The target is a protein of the nuclear transport factor 2 family from Mycobacteriaceae, and the sequence used here may be just one domain of it. The site combines the chain's first residues and opening helix with a second helix, the loop after it and the start of a distant strand.

Target sequence: MSAEVNRALTLRFFDHWFSGRIDDALALVAEDFTFTVPGDPARFPLAGTYDRTGWTDMLARVGAVMPEGVSADILACVADDEQAVVVAHTFGTSRTGRRYDNDLCYVVRIADGRLASCREYLETIHANDVLAEGV

The binder is a nanobody of 116 residues, numbered sequentially rather than by an antibody scheme.

Starting nanobody: QVQLQESGGGLVQAGGSLRLSCVASGRTISDDLMVWFRQAPGKERKFVAAIIDGIPAYAESVKGRFTISRDNAKNTVHLQMNSLKPEDTAVYYCHSRDFRRREDYWGKGTQVTVSS

Backbone model:
């Protein structure tokens, strides 16, 4: 597929995701889709590689900490014929009133017109303090 | 029932042109990823062109010769094929990806034969 189509598919995925349309977001991914948060799970419990079900479960755990959700501003999306990179700012308020503000880079691989994988790079100290609290 | 019907194939001399159409019934395809694939005898089905949100994409082998377009009023996708080569000989399939229903639909195909 072309860079232009890959960029469009990637932006649709993030729009569905951060608008709460998780089933619509999952419709864009491959059967063997993986979502990876790099890191040491002993130090950052959200780190890991998740299949579609695992990703949905992880989103539910984040939602329990962030009852009004996490908002995203997409700052950039650059693609080639194999992948796309999304730069984003995410933010919200936790159930205990803590402010979450994070800068993220997502690396998305696209194959056969579907998202094959997504790697989420984020500032982990702040994410751990707010999102992994009570884990 | 969702159906895709291709038309416009045929026999043409090298250097000639054909215009393929894919008409959808049973649902509106304006939000879909629409794709043309082709399959030569004994070969795997290969990507030719796609369109999503008015944005076209092409396989390198057809770039500059083929043009994909969508007519939302007629619920139709077209493939204009110019400067045809014998290597373009294949069955051409229309494919629709319905993201909201998480379904893929295929047409039955239309034969394109390019003679030397």
């Amino acid at each position: 597929m072309s860079a232009e189509v890959n960029r469009a598919l990637t932006l649709r995925f993030f729009d569905h995701w951060f608008s709460g349309r998780i089933d619509d977001a999952l419709a864009l991914v491959a059967e063997d889709f993986t979502f990876t948060v790099p890191g040491d799970p002993a130090r950052f419990p959200l780190a890991g590689t998740y299949d579609r079900t695992g990703w949905t479960d992880m989103l539910a755990r984040v939602g329990a900490v962030m009852p009004e959700g996490v908002s995203a501003d997409i700052l950039a999306c650059v693609a080639d014929d194999e992948q796309a990179v999304v730069v984003a700012h995410t933010f919200g308020t936790s159930r205990t009133g803590r402010r979450y503000d994070n800068d993220l880079c997502y690396v998305v691989r696209i194959a056969d017109g579907r998202l094959a994988s997504c790697r989420e790079y984020l500032e982990t100290i702040h994410a751990n303090d707010v999102l992994a609290e009570g884990v | 029932q969702v159906q895709l019907q291709e038309s416009g194939g045929g026999l043409v001399q090298a250097g000639g042109s054909l215009r393929l159409s894919c008409v959808a019934s049973g649902r509106t395809i304006s939000d879909d990823l629409m794709v043309w694939f082709r399959q030569a005898p004994g070969k795997e089905r290969k990507f030719v062109a796609a369109i999503i949100d008015g944005i076209p994409a092409y396989a390198e082998s057809v770039k500059g010769r083929f043009t994909i377009s969508r007519d939302n009023a007629k619920n139709t996708v077209h493939l204009q094929m110019n400067s045809l080569k014998p290597e373009d000989t294949a069955v051409y399939y229309c494919h629709s990806r319905d993201f909201r229903r998480r379904e893929d639909y295929w047409g039955k195909g239309t034969q394109v034969t390019v003679s030397s």

All the structures and binding outcomes here come from computation, not from experiments. Each design mutates the best design so far and is compared with it.

Q: The binder's Ile55, in CDR2, only grazes Ala8 on the target's first helix. What does I55V do?

A: Computed binding goes up, and this becomes the best design so far. Val55 rests against both Glu4 and Ala8 of the target. Valine is one carbon smaller, which may let the loop settle closer to the helix.

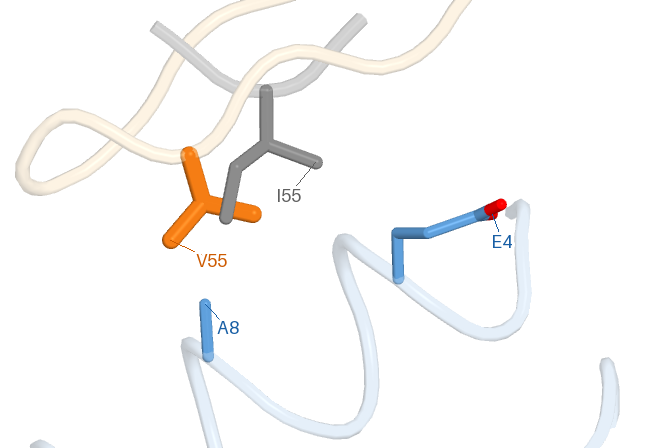
I55V beside target Glu4 and Ala8, with the old side chain in gray, the new one in orange and target residues in blue. Dashes in these pictures mark polar contacts in a single prediction; the text counts only contacts that most of the models share.

Q: In CDR3, the binder's Arg102 hydrogen-bonds to the backbone of target Leu26 and Val29 and forms a salt bridge with Glu31. It also lies near the target's positively charged Arg52 and touches Arg114. What happens with R102G?

A: Computed binding goes down, so Arg102 stays. Glycine keeps only a faint contact with target Arg114. The lost hydrogen bonds and salt bridge probably outweigh any relief from separating like charges.

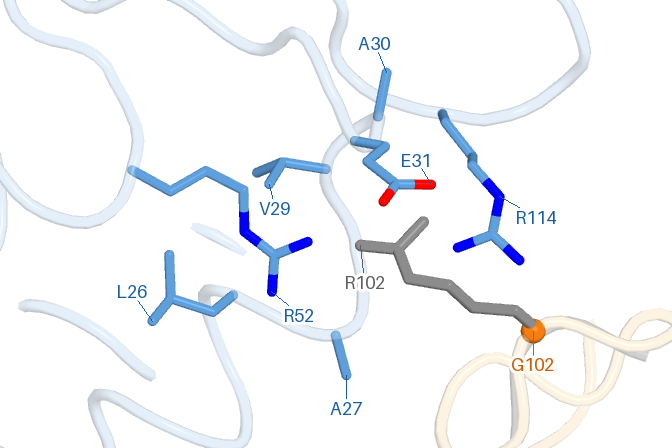
R102G with target Leu26, Val29, Glu31, Arg52 and Arg114.

Q: The binder's Phe99, also in CDR3, lies against target Leu9, Ala27 and Leu28. How does F99N fare?

A: Computed binding goes down sharply, and the mutation is dropped. The model finds no reliable placement for the nanobody. A small, polar asparagine is probably poor cover for this hydrophobic patch.

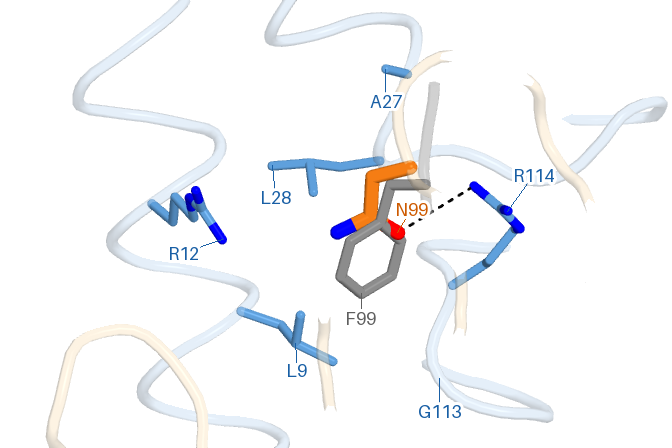
F99N among target Leu9, Ala27, Leu28 and their neighbors.

Q: Ala57 in the binder's CDR2 brushes target Ser2, Glu4 and Val5. What about A57Y?

A: The result is a large drop in computed binding, so alanine remains. The predicted complex is too uncertain to read contacts from. There may be no room for a ring so near the start of the helix.

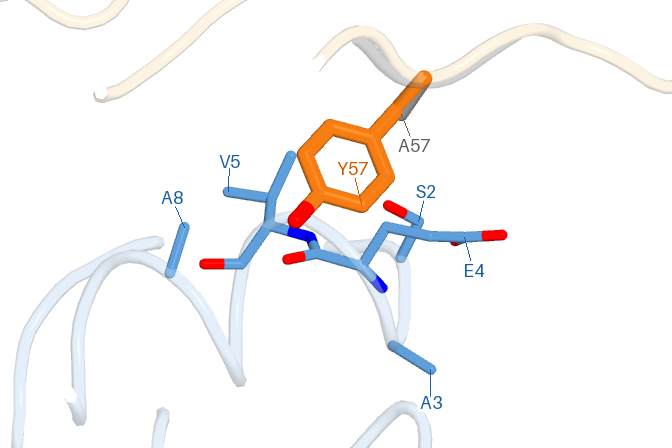
A57Y, laid onto the earlier design's pose, near target Ser2, Glu4 and Val5.

Q: The binder's Arg102 bonds to the target's Leu26 and Val29 backbone and pairs with Glu31. What does R102W do?

A: Computed binding goes far down, and arginine is retained. No dependable binding mode emerges. Like glycine, tryptophan lacks the charged tip that makes those bonds, and its rigid bulk may add a problem of fit.

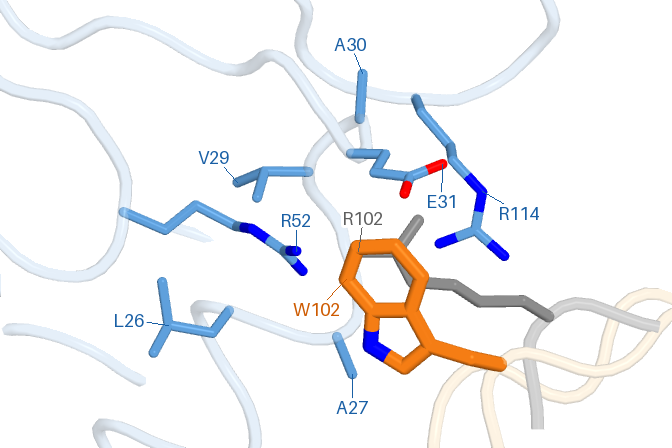
R102W with target Leu26, Val29, Glu31, Arg52 and Arg114.

Q: What if the binder's Phe99, against target Leu9, Ala27 and Leu28, is changed by F99D?

A: Down goes computed binding, by a wide margin, and the design is discarded. The nanobody's position becomes uncertain. Aspartate removes the ring and puts a charge against hydrophobic side chains, which is likely costly.

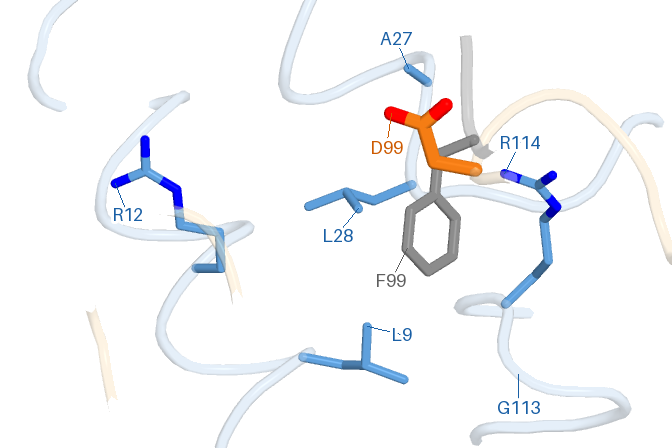
F99D among target Leu9, Ala27, Leu28 and their neighbors.

Q: And how does F99Y fare, in place of the same binder phenylalanine on target Leu9, Ala27 and Leu28?

A: Computed binding goes up, making this the best design so far. Tyr99 still covers both target leucines, touches Arg114 and hydrogen-bonds to the backbone of Gly113. Tyrosine seems to suit the spot because it keeps the aromatic ring while offering a hydroxyl to the patch's polar edge.

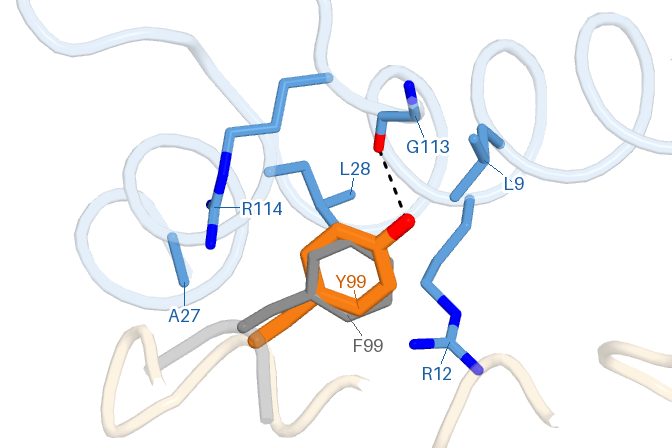
F99Y with target Leu9, Ala27, Leu28, Gly113 and Arg114.

Q: Next door in CDR3, the binder's Arg100 forms a salt bridge with target Asp24. What does R100L change?

A: Computed binding stays about level, and the mutation is not carried forward. Leu100 touches Asp24 without pairing charges. The salt bridge may be worth little, as is common where water competes for both partners.

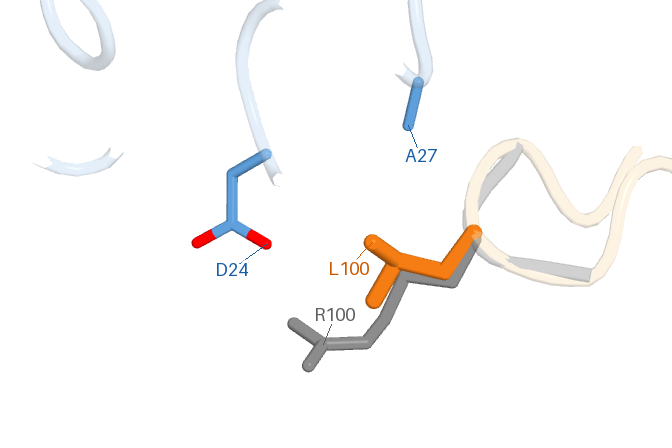
R100L near target Asp24 and Ala27.

Q: Asp53 in the binder's CDR2 forms a salt bridge with target Arg12. What is the effect of D53W?

A: Computed binding goes up, and Trp53 joins the best design so far. Its ring spans target Ala8, Leu9, Arg12 and Leu28, while binder Arg102 presses closer to Glu31. The salt bridge is gone, as are binder Asp31's backbone hydrogen bond to Arg12 and binder Ile52's contacts with Leu9 and Arg12. Covering a broad, mostly hydrophobic surface apparently repays those losses.

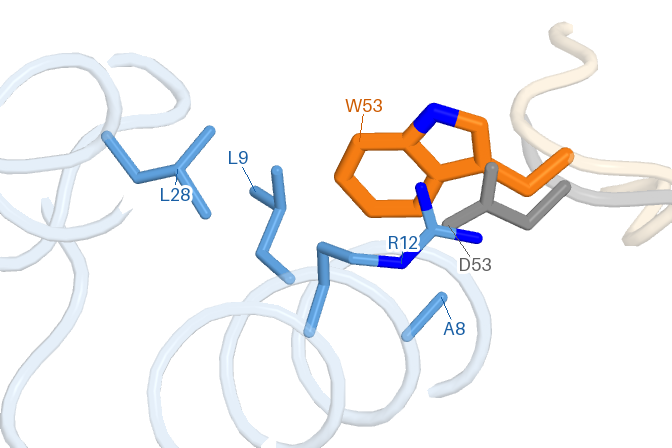
D53W with target Ala8, Leu9, Arg12 and Leu28.

Q: The binder's Ile52, in CDR2, now only skims target Val5, Ala8 and Leu9. What does I52L do?

A: Computed binding goes down, so isoleucine stays. Leu52 makes firmer contact with target Leu9, but binder Leu33 loses its contact with Val5. Moving the branch point of the side chain may disturb how its neighbors fit.

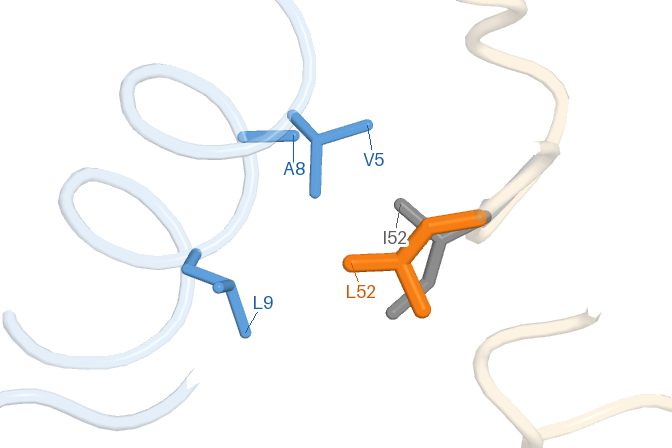
I52L beside target Val5, Ala8 and Leu9.

Q: The binder's Trp53 covers target Ala8, Leu9, Arg12 and Leu28. Its CDR3 residue Arg97 hydrogen-bonds to the backbone of target Asp112, near Arg114, and its Arg102 engages Leu26, Val29 and Glu31. What happens with W53E, R97Q and R102W together?

A: Computed binding goes down steeply, and none of them is kept. The model cannot place the nanobody with confidence. R102W was very damaging alone and could be enough to explain this, so the effects of the other two remain unknown.

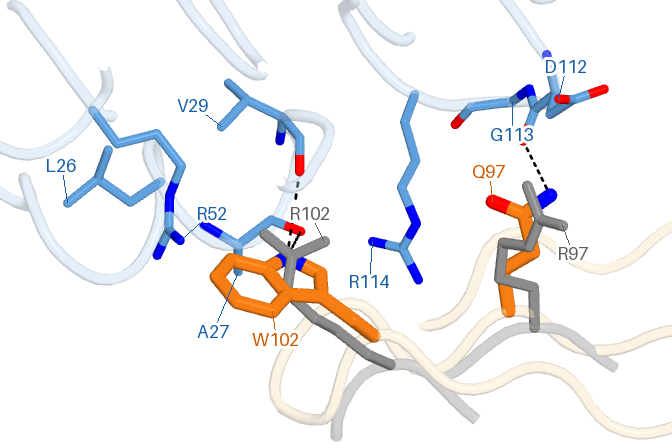
R102W and R97Q with target Leu26, Val29, Arg52, Asp112, Gly113 and Arg114.

Q: In CDR1, the binder's Leu33 sits against target Val5. How does L33Y do?

A: Computed binding takes a large step down, and leucine is retained. There is no trustworthy complex to inspect. The space beside Val5 may fit leucine's shape too closely to accept a tyrosine.

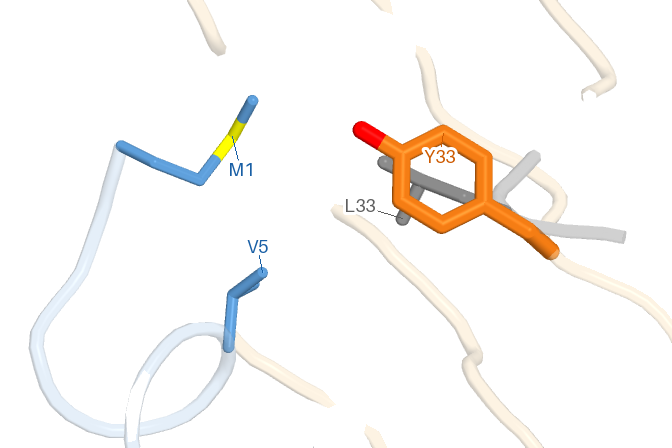
L33Y near target Met1 and Val5.

Q: What about L33F, at the same binder leucine next to target Val5?

A: Computed binding again goes far down, and the mutation is set aside. The binding mode is once more unresolved. Phenylalanine has no hydroxyl, so tyrosine's polarity is unlikely to be the whole problem.

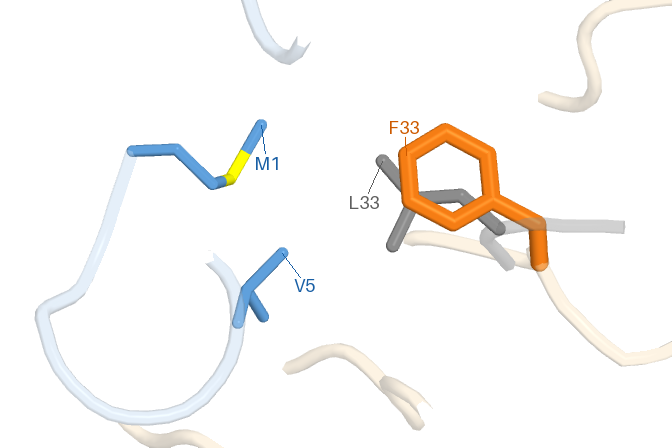
L33F, laid onto the earlier design's pose, near target Met1 and Val5.

Q: Methionine is flexible and close to leucine in size. What does L33M do where binder Leu33 meets target Val5?

A: Here too computed binding goes down sharply, leaving Leu33 in place. Met33 touches target Met1 instead of Val5. Together, the three substitutions suggest that leucine's compact, branched shape matters more than hydrophobicity alone.

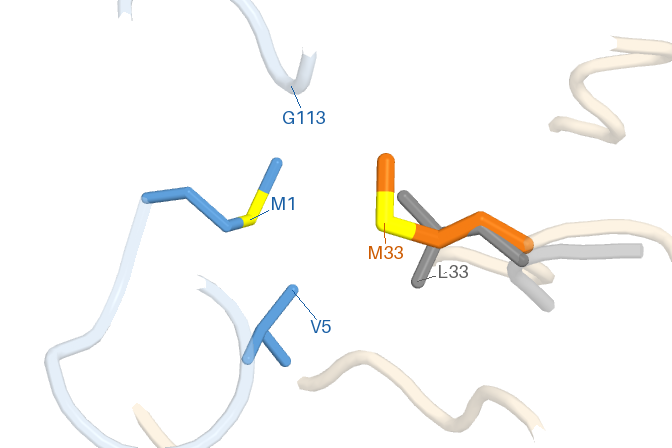
L33M with target Met1, Val5 and Gly113.

Q: Pro56 in the binder's CDR2 has only a glancing contact with target Glu4. What comes of P56R?

A: Computed binding is essentially unchanged, and proline stays. Arg56 merely grazes Glu4 too, with no salt bridge despite their opposite charges. This side chain probably points mostly into solvent.

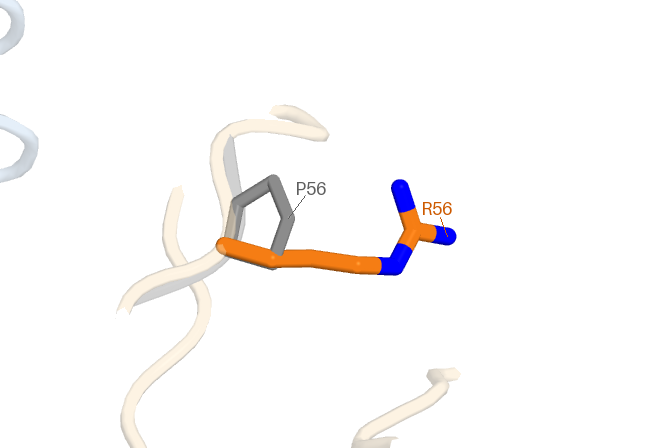
P56R, with no target residue close enough to be drawn.

Q: The binder's Pro56 grazes target Glu4, its Arg97 bonds to the Asp112 backbone near Arg114, and its Arg100 pairs with Asp24. What do P56T, R97T and R100S do together?

A: Computed binding goes up, and all three enter the best design so far. Thr56 and Thr97 lightly touch target Glu4 and Arg114 respectively, and Ser100 has no consistent contact.

Elsewhere, binder Asp104 gains a salt bridge with target Arg114, and binder Val35 and Phe47 meet Met1. Binder Arg102 moves away from Arg114 and sits less snugly on Glu31, though their salt bridge remains. Less positive charge around Arg114 is a plausible explanation, but no single mutation can be given the credit.

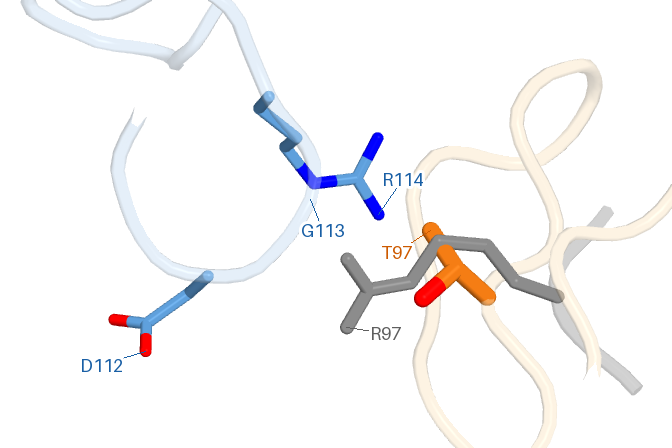
R97T with target Asp112, Gly113 and Arg114.

Q: The binder's Trp53 lies across target Ala8, Leu9, Arg12 and Leu28. What does W53D, a return to the starting residue, do now?

A: Computed binding goes down heavily, so tryptophan stays. The salt bridge with target Arg12 returns, along with the earlier contacts of binder Asp31 and Ile52. However, binder Val35 loses target Met1 and binder Ala57 loses Glu4. The swap has now been tried in both directions, and each suggests that the ring's coverage is worth more than the charge pair.

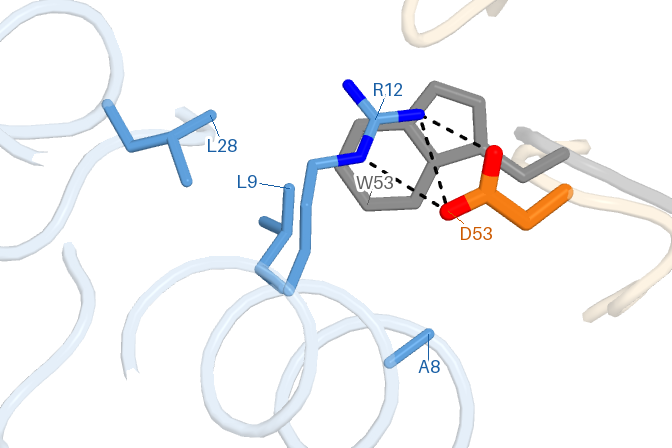
W53D with target Ala8, Leu9, Arg12 and Leu28.

Q: The binder's Tyr99 contacts target Leu9, Ala27 and Leu28 and hydrogen-bonds to the Gly113 backbone. How does Y99K fare?

A: A large fall in computed binding follows, and tyrosine is kept. The prediction settles on no reliable arrangement. Lysine's slender chain and charged tip are probably no substitute for a ring, in line with the results for asparagine and aspartate.

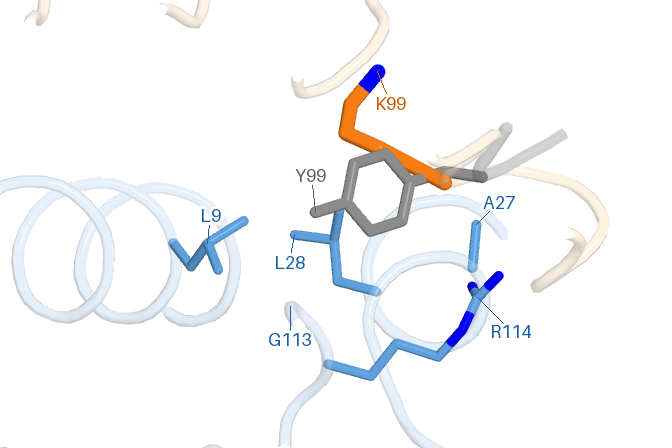
Y99K, laid onto the earlier design's pose, with target Leu9, Ala27, Leu28, Gly113 and Arg114.

The best design overall carries D53W, I55V, P56T, R97T, F99Y and R100S. Its computed binding is far above that of the starting nanobody, and its interface is predicted with confidence.

Final nanobody: QVQLQESGGGLVQAGGSLRLSCVASGRTISDDLMVWFRQAPGKERKFVAAIIWGVTAYAESVKGRFTISRDNAKNTVHLQMNSLKPEDTAVYYCHSTDYSRREDYWGKGTQVTVSS

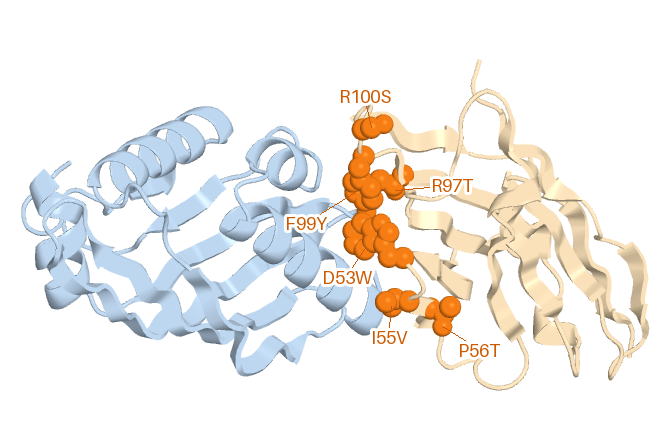
The final complex, with the target in pale blue, the binder in pale orange and the side chains that differ from the start as orange spheres.

So what does this target want from a binder? The predictions favor two aromatic side chains over the patch around target Leu9 and Leu28: tryptophan at binder position 53, reaching to Ala8 and Arg12, and tyrosine at 99, bonding to the Gly113 backbone. They also favor arginine at binder position 102, for the target's Leu26 and Val29 backbone and Glu31.

Along the target's first helix, the preference is for compact hydrophobic residues: binder Leu33 and Ile52 against Val5, Val55 against Glu4 and Ala8, and a small Ala57. Binder Val35 and Phe47 cover target Met1, and binder Asp104 pairs with Arg114, though those three positions were never varied. Binder positions 56 and 100 look tolerant, and less positive charge near target Arg114 may help.

The predictions argue against small polar or charged replacements for the ring at 99, aspartate at 53, glycine or tryptophan at 102, tyrosine at 57, and leucine at 52. At position 33, avoid rings and even methionine.